Scientist: A tyrosine stands out at this site, on a strand beside a helix rich in charged and polar residues. The target is a universal stress protein from Desulfosarcinaceae, possibly just one domain of it.

Target: MKKIKKILAACDLSAYTGDVLDTAIGLADSLDAGLLVINVINQRDMDSMQKALEKIAFGYENVPISLAQHRADMESERLQSLREAIARAGGADRECDYLIKIGDPFQVIVEVIDQEQADLVVIGTKGRSNLSDVLQGSIAERLFRRCPVPLLSVRISGRGGHSTD

Starting nanobody: QVQLVESGGGLVQPGGSLRLSCAASGSILRFYTVGWYRQAPGEQRESVASMRSNGRTDYADSVKGRFTISRDNAKNTVALQMNSLKPEDTAVYYCHALALVDGVYRDYWGQGTQVTVSS

Colleague: That is target Tyr98. Numbering runs sequentially along each chain, with no antibody scheme. All structures and effects here come from a prediction model, and real binding may differ.

Scientist: Every swap is in the binder, and the parent is the best design so far. I'm planning p.Arg52Ser in CDR2, where the arginine has no steady target contact. What happens to binding?

Colleague: Predicted binding stays put. Serine makes no lasting contact either, and the parent stays.

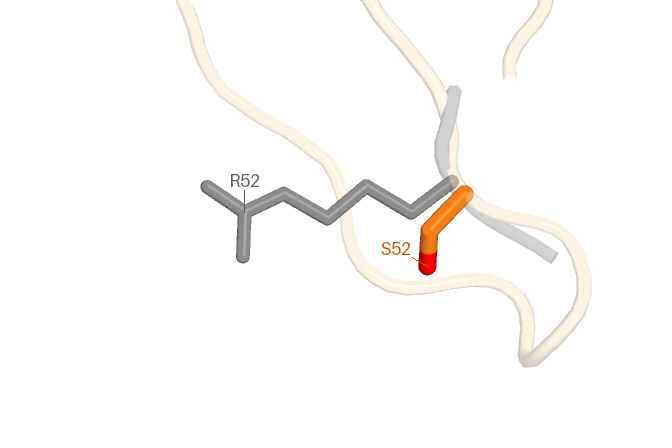
Position 52 in p.Arg52Ser has no target residue close enough to draw; close-ups show old side chains gray, new ones orange and target residues blue. Here and below, any dashes link polar atoms that lie close in one sampled model; the text follows the consensus of the predictions, so the two can differ.

Scientist: Leu98 in CDR3 rests against target Leu79, Arg83 and Tyr98. Does p.Leu98Lys strengthen or weaken binding?

Colleague: It is predicted to weaken it greatly, with no reliable placement on the target. Lysine probably fits poorly because it brings positive charge into a greasy patch beside target Arg83.

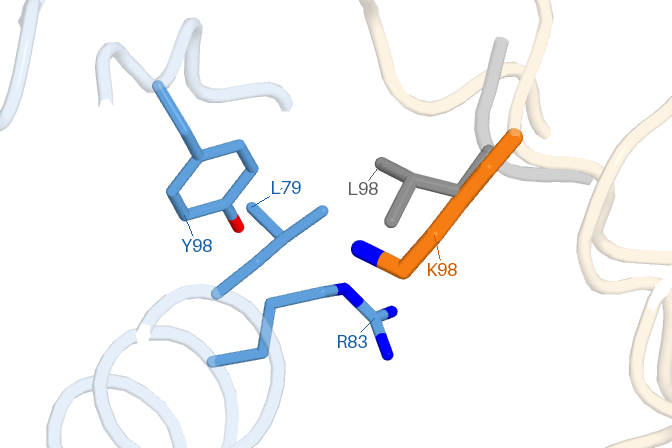
The swap p.Leu98Lys is shown with target Leu79, Arg83 and Tyr98.

Scientist: Suppose p.Arg52Ser comes with p.Thr33Ser in CDR1. Neither old residue steadily touches the target. Stronger or weaker?

Colleague: Stronger, by prediction, so this becomes the parent. Neither serine makes steady contact, but binder Tyr105 now meets target Glu75, and binder Asp107 gains contact with target Glu95 and a hydrogen bond to the Cys96 backbone. Since p.Arg52Ser alone was neutral, Ser33 or the pairing seems to help indirectly.

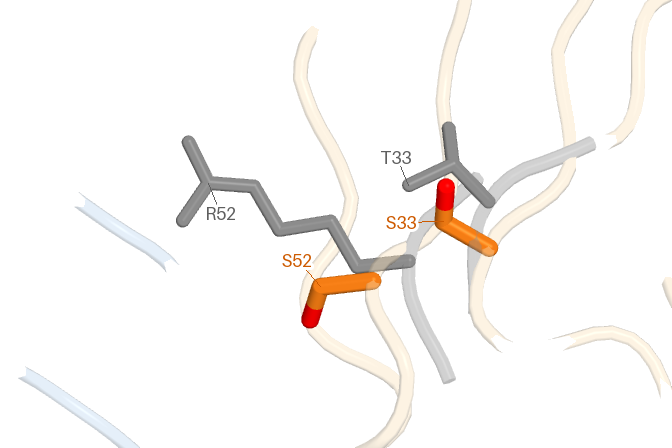
The swaps p.Arg52Ser and p.Thr33Ser have no target residue near enough to draw.

Scientist: What is the net effect of p.Tyr32Met, p.Asn54Ser and p.Arg106Lys? In CDR1, Tyr32 lies against target Ser76 and Leu79. In CDR2, Asn54 has no steady partner, while Arg106 in CDR3 forms a salt bridge with target Asp97.

Colleague: A large predicted gain, and all are carried forward. Met32 keeps those contacts and adds a backbone hydrogen bond to target Ser76. Ser54 touches target Asp73 and hydrogen-bonds to Glu77, and Lys106 keeps the salt bridge. Binder Ser50 also bonds to target Gln80 and Glu84, although binder His96 loses its bond to Arg83. Closer engagement of the helix may explain the gain, but no single swap can take the credit.

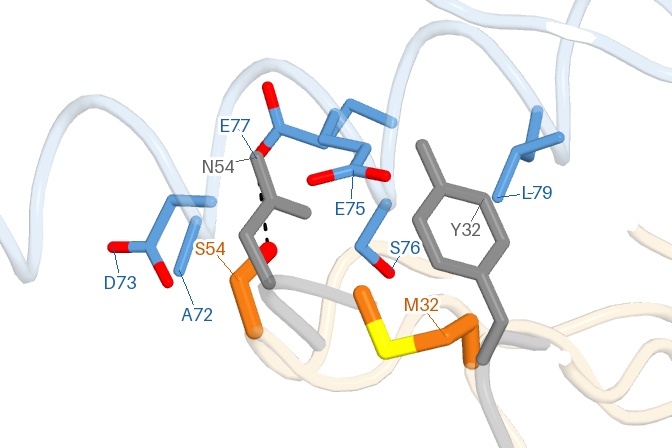
The swaps p.Tyr32Met and p.Asn54Ser appear with target Asp73, Ser76, Glu77 and Leu79.

Scientist: Now I'm planning p.Leu98Phe, p.Lys106Tyr and p.Asp107Met, all in CDR3. Leu98 touches target Leu79 and Tyr98, and Lys106 pairs with Asp97. Asp107 forms a salt bridge with target Arg83 and hydrogen-bonds to Tyr98 and the Cys96 backbone. What happens?

Colleague: Predicted binding decreases sharply, and no dependable complex emerges. The salt bridges become impossible and phenylalanine may crowd its neighbors, though these effects can't be separated here.

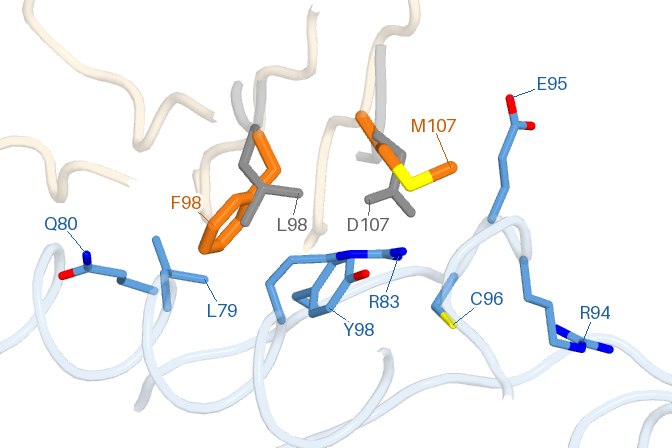
The swaps p.Asp107Met and p.Leu98Phe are drawn with target Leu79, Arg83, Cys96 and Tyr98.

Scientist: Tyr105 in CDR3 lies against target Glu75, Leu79 and Tyr98, hydrogen-bonding to Glu75 and pairing backbones with Tyr98. Does p.Tyr105Leu, with p.Asp107Val at the Arg83 salt bridge, strengthen or weaken binding?

Colleague: It is predicted to weaken it severely, leaving the binder's position uncertain. Both new side chains are purely hydrophobic, so the loss of polar partners is a plausible cause.

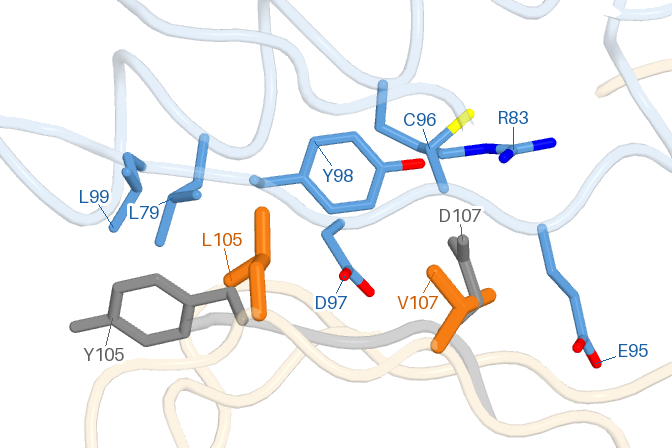
The swaps p.Tyr105Leu and p.Asp107Val are shown with target Leu79, Arg83, Cys96 and Tyr98.

Scientist: Take p.Ser50Tyr, p.Val104Met and p.Asp107Asn. Ser50 in CDR2 bonds to target Gln80 and Glu84, Val104 in CDR3 touches Asp97 and Leu99, and Asp107 pairs with Arg83. Stronger or weaker?

Colleague: Much weaker in the prediction, without a trustworthy binding geometry. Asparagine keeps aspartate's shape but lacks its charge, and tyrosine may be too large at position 50. Methionine's share is unknown.

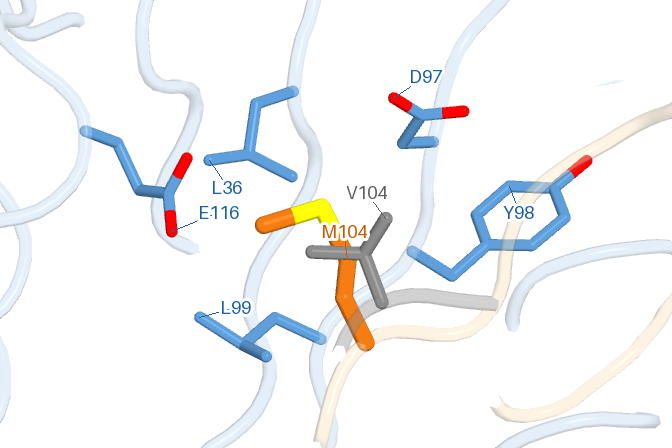
The swap p.Val104Met appears with target Asp97, Tyr98 and Leu99.

Scientist: What is the net effect of p.Tyr105Met alone, replacing the ring against target Glu75, Leu79 and Tyr98?

Colleague: A large predicted loss, with no convincing docked arrangement. Methionine could still pair backbones, so the missing piece is probably the broad ring, its hydrogen bond to target Glu75, or both.

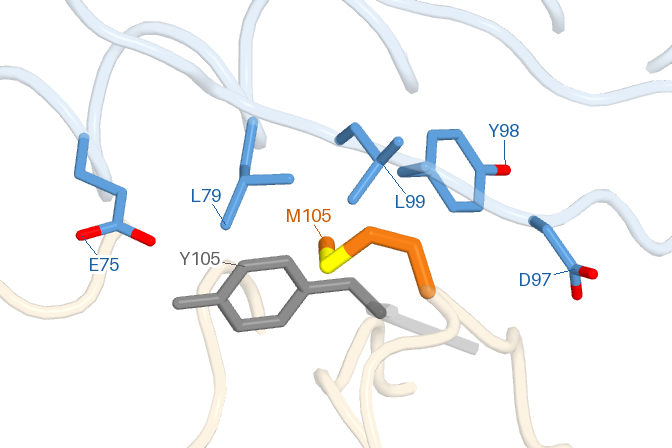
The swap p.Tyr105Met is drawn with target Glu75, Leu79 and Tyr98.

Scientist: I'm planning p.Asp107Met by itself, where aspartate engages target Arg83, Glu95, Cys96 and Tyr98. What happens?

Colleague: Predicted binding decreases steeply, and the model can't settle on a complex. This swap is enough by itself to do that. The carboxylate likely anchors the loop, consistent with the valine and asparagine mutants, which also lack it.

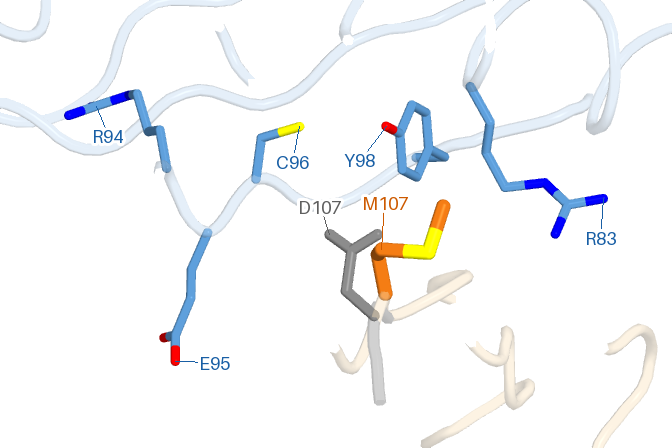
The swap p.Asp107Met is shown with target Arg83, Glu95, Cys96 and Tyr98.

Scientist: Consider p.Ser52Arg, p.Tyr105Trp and p.Lys106Arg. Ser52 now nestles against target Ser76, Glu77 and Gln80, Tyr105 contacts Glu75, Leu79 and Tyr98, and Lys106 pairs with Asp97. Do they strengthen or weaken binding?

Colleague: They are predicted to weaken it greatly, even though Trp105 keeps tyrosine's contacts and Arg106 keeps the salt bridge. Arg52 hydrogen-bonds to target Ser76 but gives up serine's packing. Binder Met32 loses its bond to Ser76, and binder Ser33 and Ser50 loosen from Gln80. Arginine made little difference at 52 originally, but may be too bulky now that this position meets the helix. No mutant isolates it in this setting.

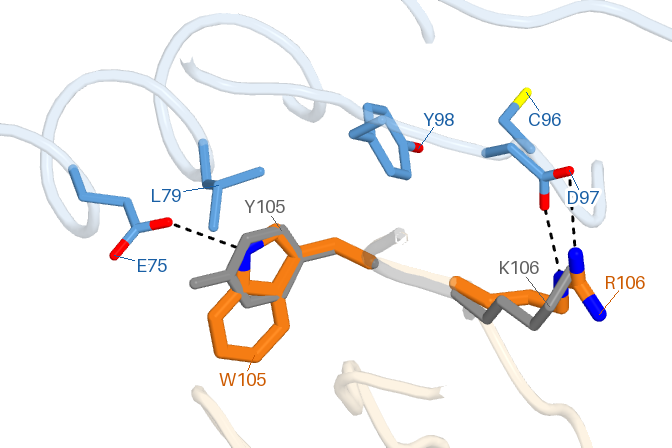
The swaps p.Tyr105Trp and p.Lys106Arg appear with target Glu75, Leu79, Asp97 and Tyr98.

Scientist: Leu29 in CDR1 has no steady target contact. Would p.Leu29Ser make a stronger or weaker binder?

Colleague: Stronger, as modelled, and it becomes the parent. Ser29 has no steady contact either. Elsewhere, binder Ser47 hydrogen-bonds to target Glu84, binder Ser54 and Arg56 gain contacts with Glu77, and binder Asp58 stops pressing against Glu84. The loops may settle differently, but the contacts don't explain how.

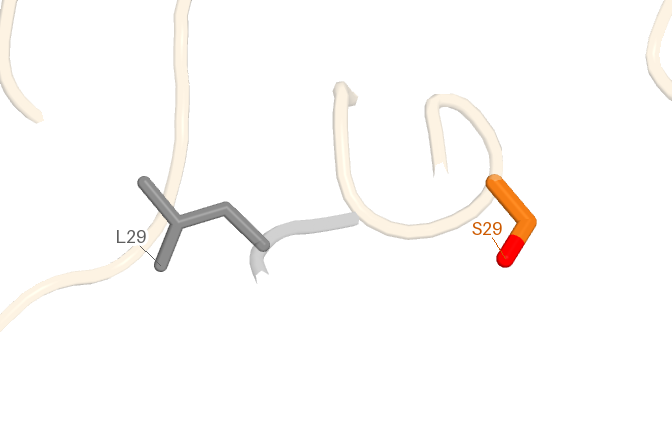
The swap p.Leu29Ser has no target residue close enough to draw.

Scientist: What is the net effect of p.Ser53Leu, p.Arg56Gln and p.His96Lys? In CDR2, Ser53 hydrogen-bonds to target Ser76, and Arg56 to Gln80, Ser81 and the Glu77 backbone. His96 in CDR3 leans on target Arg83.

Colleague: A heavy predicted loss, and the binder shifts. Leu53 touches target Ser76 without bonding, Gln56 has no steady partner, and binder Met32 leaves Ser76. Lys96 bonds to the target's Ala92 backbone but sits near the like charge of Arg83. Lost hydrogen bonds and repulsion could both contribute.

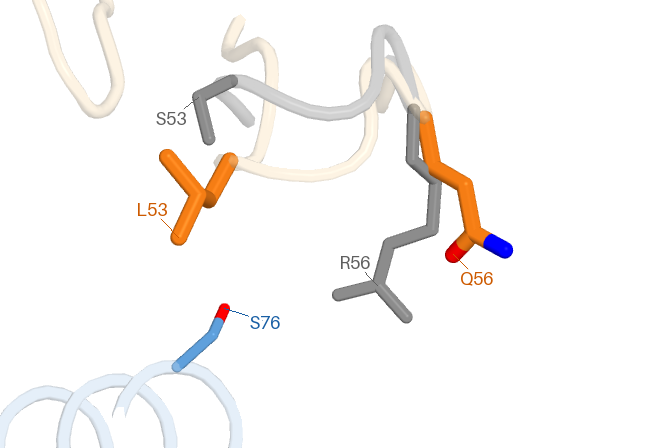
The swaps p.Arg56Gln and p.Ser53Leu are drawn with target Ser76.

Scientist: I'm planning p.Ser50Val and p.Leu98Asn. Ser50 bonds to target Gln80 and Glu84, and Leu98 rests on target Leu79 and Tyr98. What happens?

Colleague: Predicted binding decreases substantially. Val50 only grazes target Gln80, and Asn98 keeps Leu79 but loses target Tyr98. Each seems mismatched: valine has no hydroxyl for the polar helix, and asparagine is polar on a hydrophobic patch.

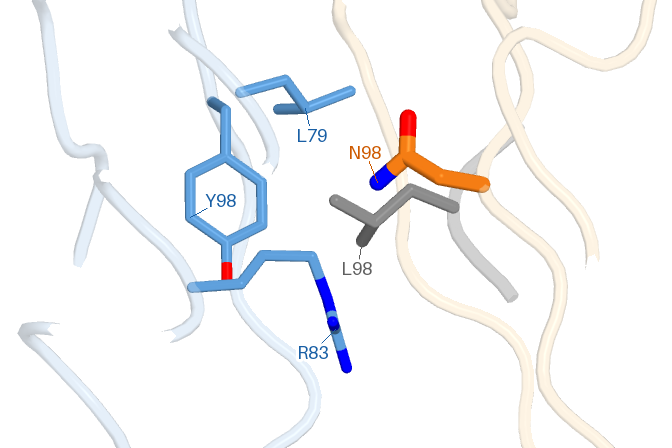
The swap p.Leu98Asn is shown with target Leu79, Arg83 and Tyr98.

Scientist: Arg56 reaches target Glu77, Gln80 and Ser81. Does p.Arg56Ser alone strengthen or weaken binding?

Colleague: It is predicted to weaken it markedly. Ser56 holds no steady contact, the binder shifts, and its Met32 loses target Glu75 and Ser76. The glutamine mutant behaved similarly, suggesting that arginine's reach and hydrogen-bond donors keep CDR2 on the helix.

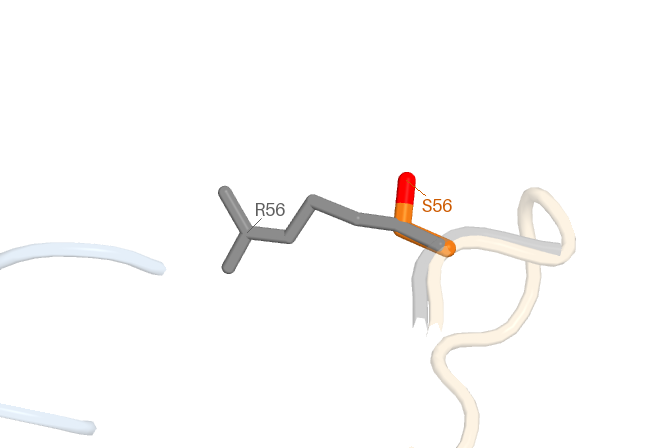
The swap p.Arg56Ser has no target residue near enough to draw.

Scientist: Leu98 and Tyr105 both touch target Leu79 and Tyr98. With p.Leu98Tyr and p.Tyr105Gln, is the binder stronger or weaker?

Colleague: Far weaker, by prediction, with no credible placement. Tyrosine may be too bulky at 98, while glutamine can hydrogen-bond but offers no ring at 105. Either could be responsible.

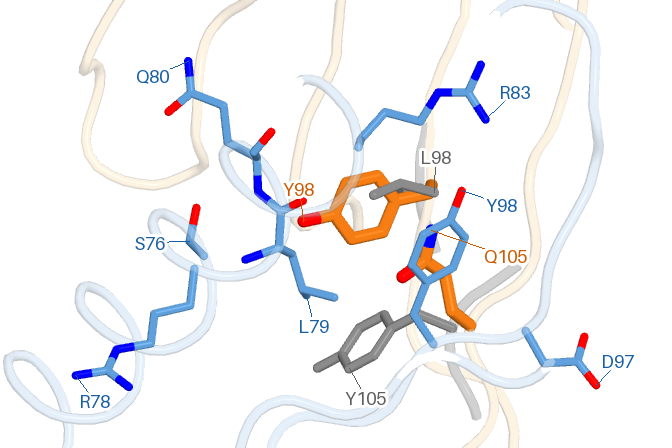
The swaps p.Tyr105Gln and p.Leu98Tyr appear with target Leu79, Arg83 and Tyr98.

Scientist: Which design is best overall?

Colleague: The one carrying p.Leu29Ser, p.Tyr32Met, p.Thr33Ser, p.Arg52Ser, p.Asn54Ser and p.Arg106Lys. It is predicted to bind far better than the starting nanobody, with a confidently modelled interface.

Final design: QVQLVESGGGLVQPGGSLRLSCAASGSISRFMSVGWYRQAPGEQRESVASMSSSGRTDYADSVKGRFTISRDNAKNTVALQMNSLKPEDTAVYYCHALALVDGVYKDYWGQGTQVTVSS

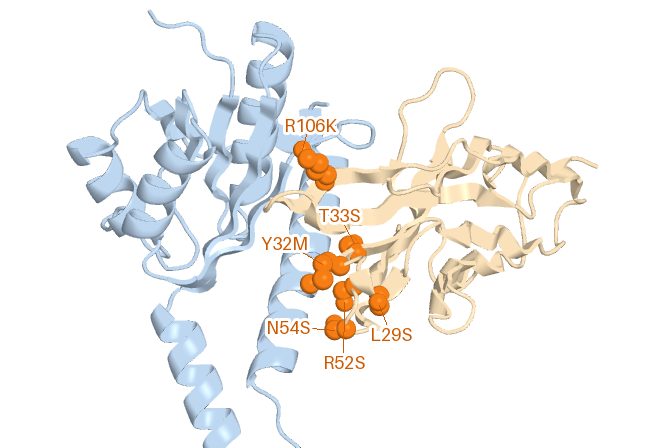
The final complex shows the target pale blue, the binder pale orange and side chains differing from the start as orange spheres.

Scientist: So what does this target want from a binder?

Colleague: The predictions favor a CDR3 lying along the target strand, with Asp107 facing target Arg83, Tyr105 pairing with target Tyr98 and reaching Glu75, and Leu98 covering the hydrophobic patch at target Leu79. Lysine and arginine at binder 106 both pair with target Asp97.

Along the helix, they favor Arg56 for its long polar reach, alongside Met32 and small serines at binder 50, 52, 53 and 54, though those have support only from combined swaps. Serines at binder 29 and 33 seem to help indirectly.

They argue against removing the charge at binder 107, losing the ring at 105, shortening Arg56 or putting lysine at 98. Less certainly, they disfavor other polar or aromatic residues at 98, lysine near target Arg83, and bulky or greasy replacements for the CDR2 serines.